Substitutions in a nanobody against a glyoxalase-like domain-containing protein

The starting design is a nanobody modelled against the strands, loops and a helix of a glyoxalase-like domain-containing protein from Candidatus Bathyarchaeota archaeon. All structures and binding outcomes here are computed, and none comes from an assay.

Target sequence: MSYRLSDNINIETPNLEEAVQFYSEVLGLRIAEMGNNWAKFDTGKLNLYISRGRTLGPITEFHVEDIEKAKNRLMEKGCTVVRWEGKGKPCYIRDPFGFVFNLWEV

Starting nanobody: QWQLVESGGGLVQAGGSLRLSCTASGFTVSDYDIGWYRQTAGNEREWVAFISPDGFIFYADSVKGRFTISRDNAKNTVYLQMNSLKPEDTAVYYCATDKSDYDFSHEPKFYWGQGTPVTVSS

A model of the two together, with the target as the first chain:
């Protein structure tokens, strides 16, 4: 089972519009794309996403070839599932140390 | 069939104005976010402006104060009013919407128009 760290980091906030303004105007990051509940910043080193949600993050991301197998294996190793709604949607895993990351099947 | 069709591009002198239109068919434009993007040859698309269903509006720094996005629900159309145009605004302009709605972190399923070229001469 292989877990490959991706170029994507997500943060969640209920204050999406204010956060987008702060990261673009104060921190000077360039908006690359926007959706209704998210924004993507292209930093030149990684992709920073800000998403509407409860305050959570930073959320790193690992790419896997089989998300069900990867998720089940992590649960056997002491992780818990924070959010999982099926393929094509976020799969948030909390590790045994309290940190959250996303799994994404490629 | 979802479609977006841009129009209103053309040749204009620096300092001039153009209004671009993005007309949707197959869906109601006010139910989705609509973004304007632009692209010059050999470069990645650059985000320009955004309007949400709830009416939140954002602009890229390079166009703030010169461009205005608006929506006419009766015509199912989003506009980009471009004033005080500069040669660096020369590009093909596209409108787009994110139908996938929840694939925020990974290759959203954008529907794109065909593009409308804008040339700003000095």

Numbering is sequential along each chain, with no antibody scheme. The binder's framework W47 and CDR2 residues F50 and F58 surround target M34, while binder K64 forms a salt bridge with target E25. In CDR3, D98, P108 and F110 meet target W38, and F104 rests on target N10 and Y49. Every substitution is in the binder.

1. What is the impact on binding of E107H, at a CDR3 position with no steady target contact? Prediction: Binding strength increases, and this becomes the best design so far. H107 hydrogen-bonds to target E61 and W104 and lies against the tryptophan. Replacing a negative charge with a hydrogen-bond donor probably suits the acidic E61.

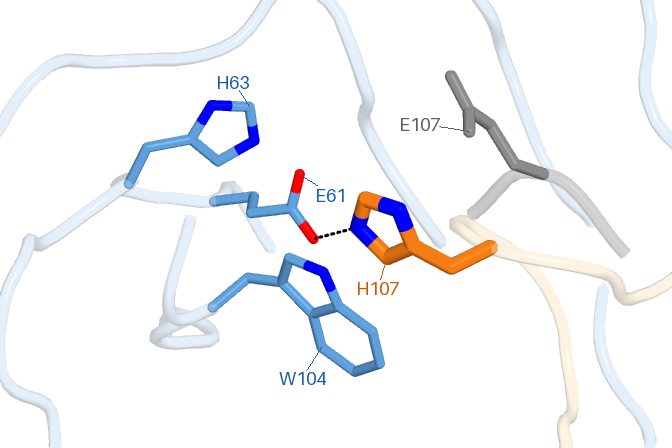
E107H beside target E61, H63 and W104, with the old side chain gray, the new one orange and target residues blue. Each close-up shows one of several predicted models, with close polar atoms joined by dashes; the text counts only contacts that most of the models share.

2. D54 in CDR2 has no steady target contact. Is D54R any cause for worry? Prediction: Yes, binding worsens, so D54 stays. The arginine forms salt bridges with target E17 and E18 but approaches the positive target R52, and binder K64 loses its bridge. These costs may outweigh the new pairings.

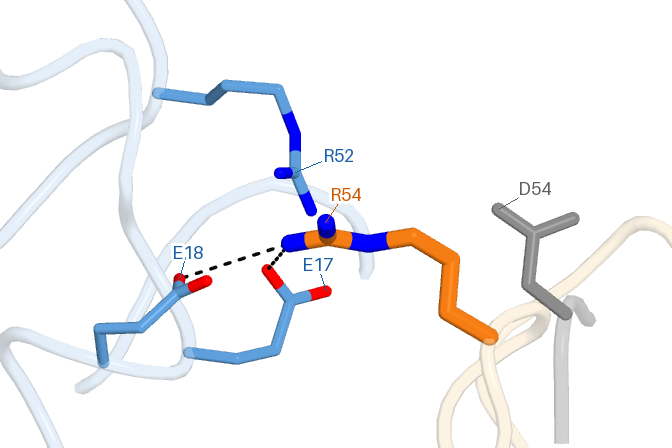
D54R with target E17, E18 and R52.

3. In CDR3, D101 has no steady partner, H106 touches target N8, N10, Y49 and E61, and F110 touches target E33 and W38. Would D101I+H106Y+F110L make a stronger or weaker binder? Prediction: Stronger, and all three are carried forward. Y106 fits against target N8, N10, I59, E61, Y92 and N102 and hydrogen-bonds to the I59 backbone. The backbone of I101 bonds to target N37, while L110 keeps its predecessor's partners. Tyrosine's longer reach may help, though its share is not isolated.

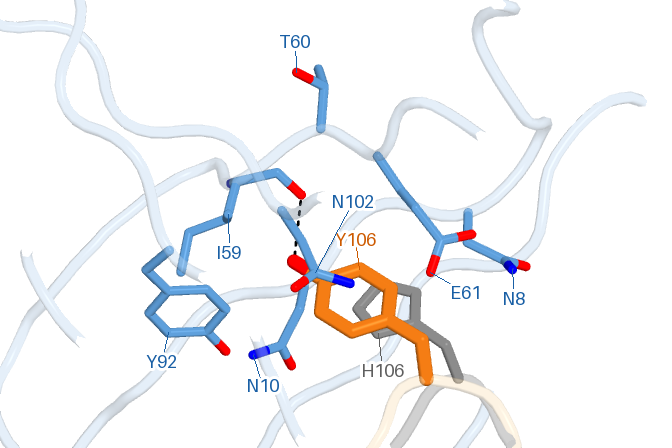
H106Y among target N8, N10, I59, E61, Y92 and N102.

4. True or false: with CDR2's D54 still free of steady contacts, D54R strengthens this updated design. Prediction: False; binding is essentially unchanged, and D54 remains. The arginine finds no lasting partner either, which may explain why.

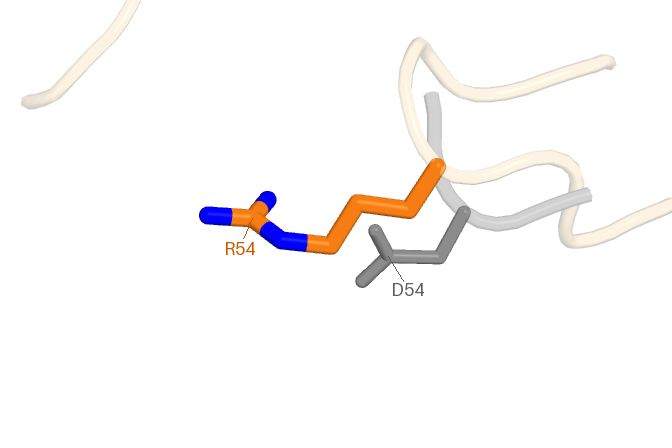
D54R, with no target residue near enough to draw.

5. In CDR3, S105 touches target W104, and P108 touches target W38 and Y49. How does S105Q+P108Y affect binding? Prediction: Binding strength decreases, and the mutant is dropped. Q105 meets target P90, Y108 keeps only target W38, and binder F104 leaves target N10, W38 and Y49. Proline restricts the backbone, so removing it may reshape the loop.

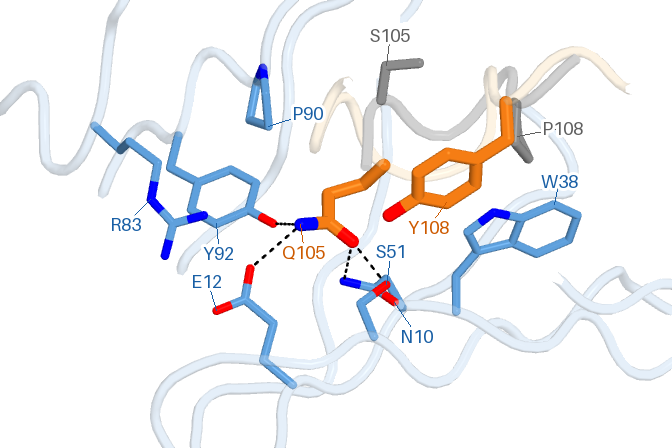
S105Q+P108Y with target N10, W38, P90 and Y92.

6. L110 in CDR3 lies against target E33 and W38. Should L110Q be a concern? Prediction: Yes, binding worsens greatly, and L110 stays. The mutant cannot be placed reliably on the target, so its contacts are unknown. A polar amide is plausibly a poor replacement for leucine against a tryptophan ring.

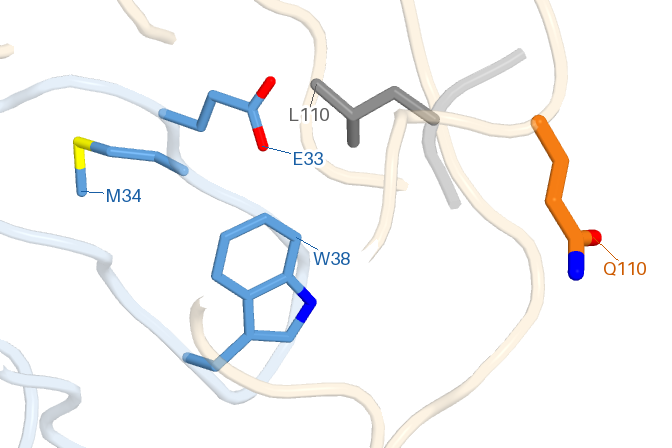
L110Q laid onto the earlier design's pose, with target E33, M34 and W38.

7. F50 in CDR2 covers target M34 and G35, and Y106 in CDR3 fills the site around target I59 and E61. Would F50Y+Y106K bind more strongly or more weakly? Prediction: Much more weakly, and neither is kept. Y50 adds a hydrogen bond to the target G35 backbone, and K106 forms a salt bridge with target E61 while touching target Y49 and W104. These gains apparently cannot replace Y106's fit and its bond to target I59, although F50Y may share the blame.

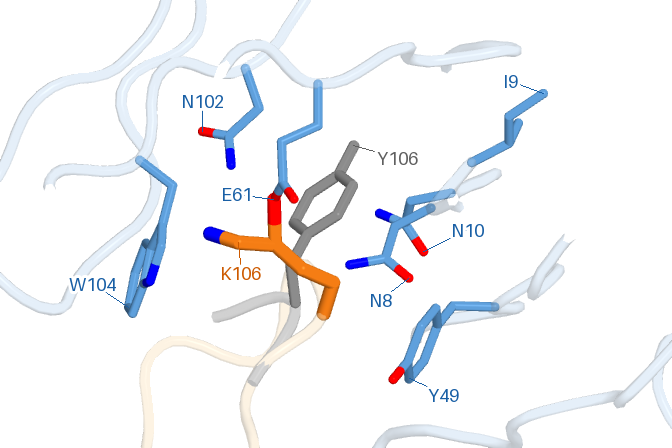
Y106K with target N8, Y49, E61 and W104.

8. True or false: Y106D alone, replacing that same tyrosine against target I59 and E61, strengthens binding. Prediction: False; binding gets far weaker, so Y106 stays. Aspartate loses the ring's contacts and sits near the negative target E61, while binder F104 leaves target W38 and Y49. Lost packing and charge repulsion probably both contribute.

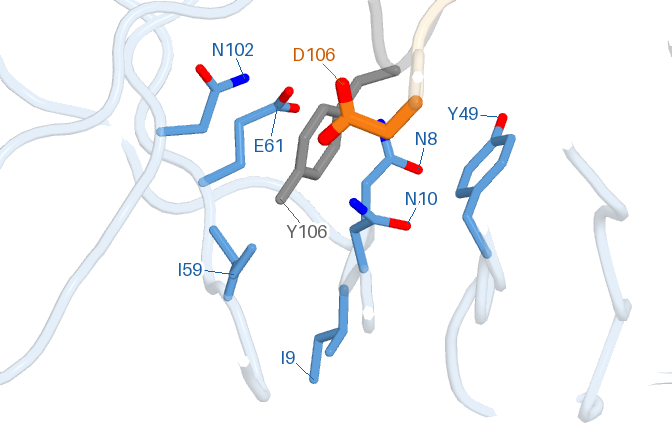
Y106D with target N8, N10, I59 and E61.

9. F56 in CDR2 touches target E17; in CDR3, S105 touches target W104 and L110 touches target E33 and W38. What does F56L+S105Y+L110I do to binding? Prediction: Binding strength falls sharply, and the mutant is discarded. No dependable complex emerges, so contacts cannot explain the loss or assign it to one substitution.

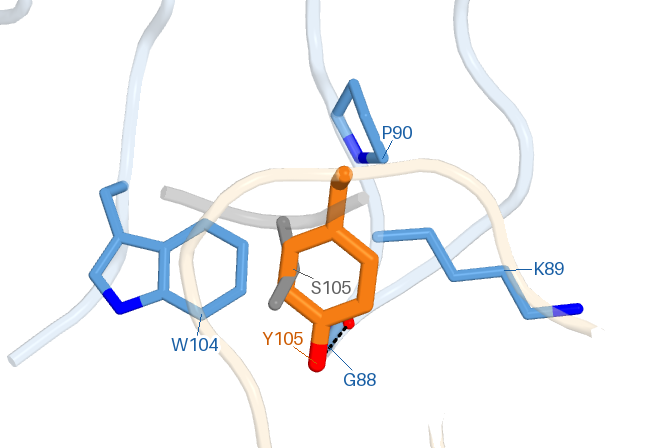
S105Y with target G88, K89, P90 and W104.

10. D33 in CDR1 touches target G35 and N36 and bonds to the N36 backbone, while Y102 in CDR3 grazes target N37. Is D33G+Y102D any cause for worry? Prediction: No, it should greatly enhance binding, and it becomes the best design so far. D102 forms a salt bridge with target K89 and a backbone hydrogen bond to target N37. The backbones of binder G33 and S100 bond to target N36. Glycine may let the loops settle closer while aspartate complements the lysine, but neither substitution is tested alone.

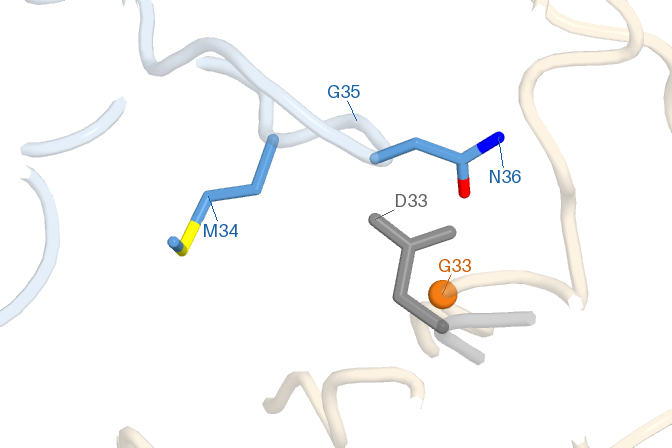
D33G with target M34, G35 and N36.

11. In CDR3, D98 touches target G35 and hydrogen-bonds to target N36 and W38, while D103 has no steady partner. Would D98K+D103P give a stronger or weaker binder? Prediction: Far weaker, and both are rejected. The modelled placement is uncertain. Lysine may disrupt the aspartate's bonding, or proline may bend the loop unfavorably.

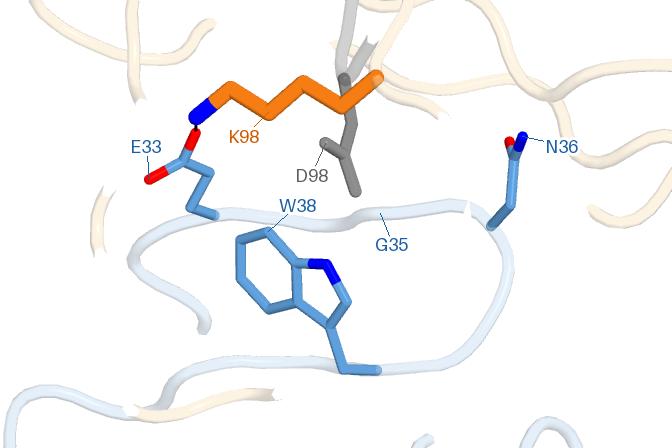
D98K with target E33, G35, N36 and W38.

12. In CDR3, the S100 backbone bonds to target N36, F104 touches target N10, W38, Y49 and S51, and L110 touches target E33 and W38. True or false: S100F+F104L+L110Y strengthens binding. Prediction: False; binding gets weaker, and the mutant is set aside. F100 rests on target N36 and N37, L104 has no steady contact, and Y110 bonds to target E33. Binder Y37 loses its bond to the target M34 backbone, and binder K64 its salt bridge. Reduced cover of target W38 may also matter.

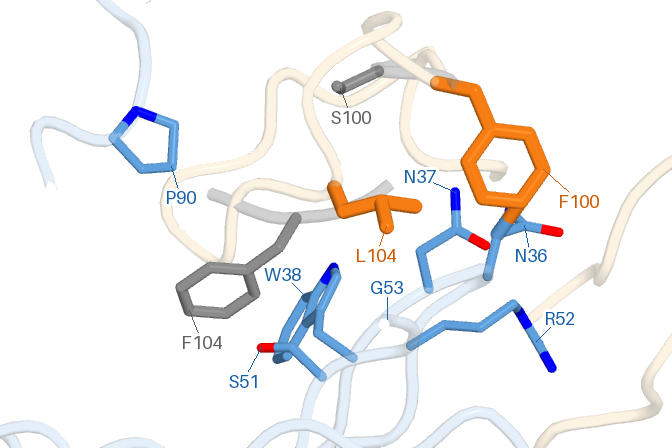
S100F+F104L with target N36, N37, W38 and S51.

13. D54 in CDR2 still lacks a steady partner. What is the impact of D54R on the best design so far? Prediction: Binding strength decreases, and D54 is retained. R54 only brushes target E17, and the bridge from binder K64 to target E25 disappears. Both unfavorable D54R mutants lose that bridge, unlike the neutral one, suggesting an indirect cost.

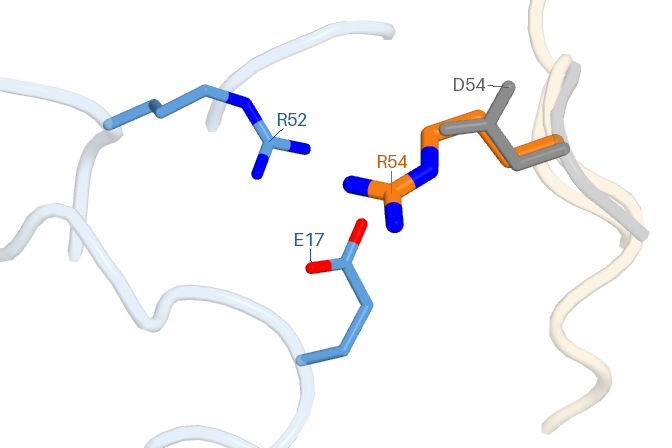
D54R with target E17 and R52.

14. Binder F50 covers target M34 and G35, and binder Y106 hydrogen-bonds to target Y49 and I59. Should F50N+Y106D be a concern? Prediction: Yes, binding worsens, and both aromatic residues stay. N50 retains only target M34, while D106 touches target N10 and lies near target E61. Lost packing and repulsion again seem likely.

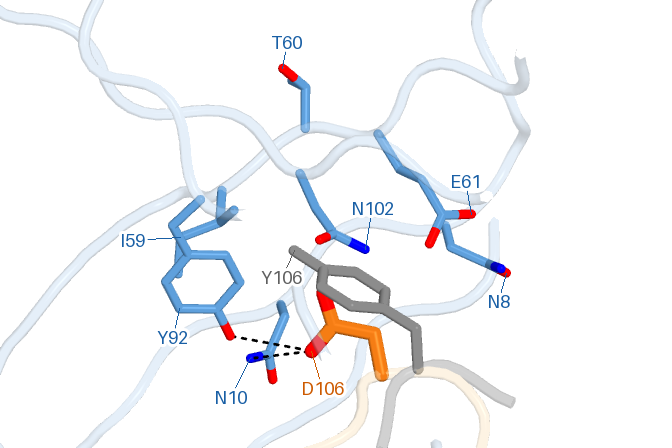
Y106D with target N10, I59, E61 and Y92.

15. In CDR3, K99 has no steady contact, while F104 touches target N10, W38, Y49 and S51. Would K99R+F104T be stronger or weaker? Prediction: Neither; binding is comparable, and the pair is not adopted. R99 finds no partner, and T104 only skims target S51, R52 and R83. The phenylalanine may matter less than its contacts suggest.

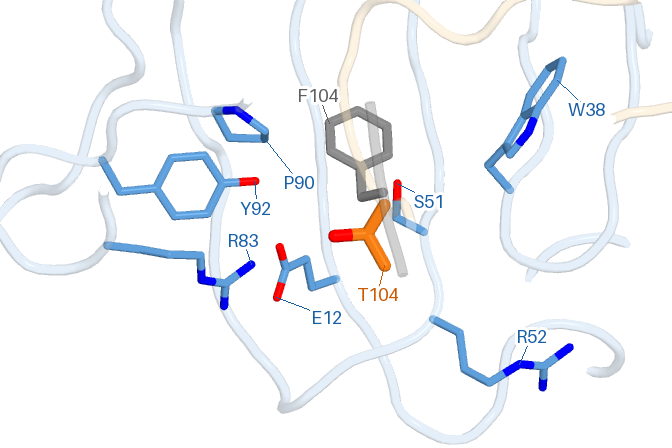
F104T with target W38, S51, R52 and R83.

16. True or false: Y32R, at a CDR1 position that grazes target N36, strengthens binding. Prediction: False; binding is essentially unchanged, so Y32 stays. Arginine touches target N36 just as lightly, suggesting a peripheral position.

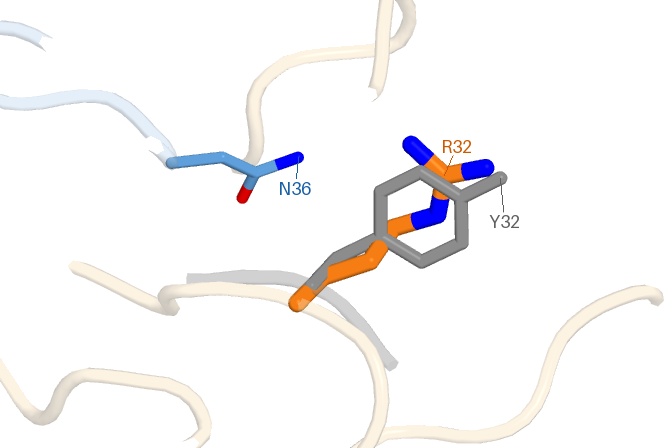
Y32R beside target N36.

17. Binder F50 covers target M34 and G35; in CDR3, D98 bonds to target N36 and W38, and D102 to target N37 and K89. How does F50K+D98T+D102S affect binding? Prediction: Binding strength drops steeply, and none is kept. There is no trustworthy arrangement to inspect, but removing an aromatic contact and two bonded carboxylates together may cost too much.

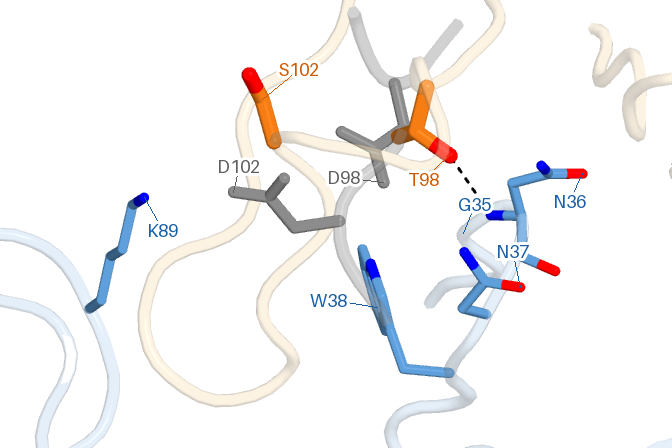
D98T+D102S with target N36, N37, W38 and K89.

18. Binder F50 sits on target M34 and G35, Y106 by target I59 and E61, and L110 on target E33 and W38. Is F50Q+Y106N+L110H any cause for worry? Prediction: Yes, binding worsens greatly, and the mutant is dropped. Q50 keeps target M34, N106 hydrogen-bonds to target E61, and H110 bonds to target E33 and the M34 backbone. The new polar bonds apparently fail to repay the lost hydrophobic packing.

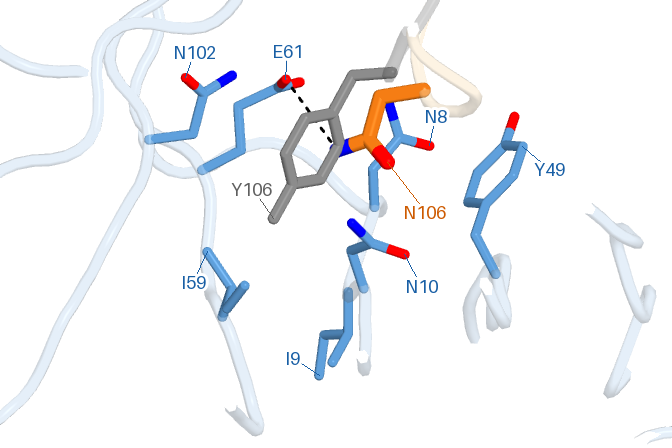
Y106N with target N8, Y49, I59 and E61.

The best design overall is mutant 10, which carries D33G+D101I+Y102D+H106Y+E107H+F110L and is predicted to bind far better than the start, with a confidently modelled interface.

Final nanobody: QWQLVESGGGLVQAGGSLRLSCTASGFTVSDYGIGWYRQTAGNEREWVAFISPDGFIFYADSVKGRFTISRDNAKNTVYLQMNSLKPEDTAVYYCATDKSIDDFSYHPKLYWGQGTPVTVSS

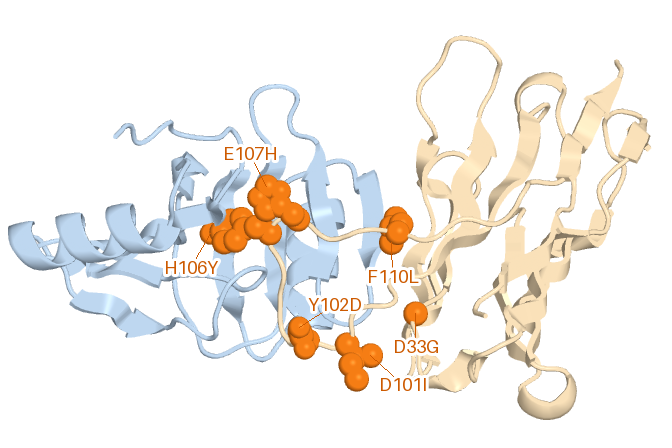
The final complex, with the target pale blue, the binder pale orange and side chains that differ from the start as orange spheres.

The predictions favor a binder whose CDR3 combines close packing with well-placed polar groups. The clearest evidence, from single substitutions, supports tyrosine at 106 reaching target I59, histidine at 107 beside target E61 and W104, and a hydrophobic residue such as leucine at 110 against target W38. Combined substitutions suggest keeping F50 on target M34, D98 and P108 by target W38, and G33 together with D102, near target N36 and K89 respectively. Binder positions 32, 99 and 104 appear more tolerant.

The predictions argue against acidic side chains near target E61, arginine at binder position 54, and trading the packing at binder positions 50, 106 and 110 for polar side chains, even when these make new hydrogen bonds or salt bridges.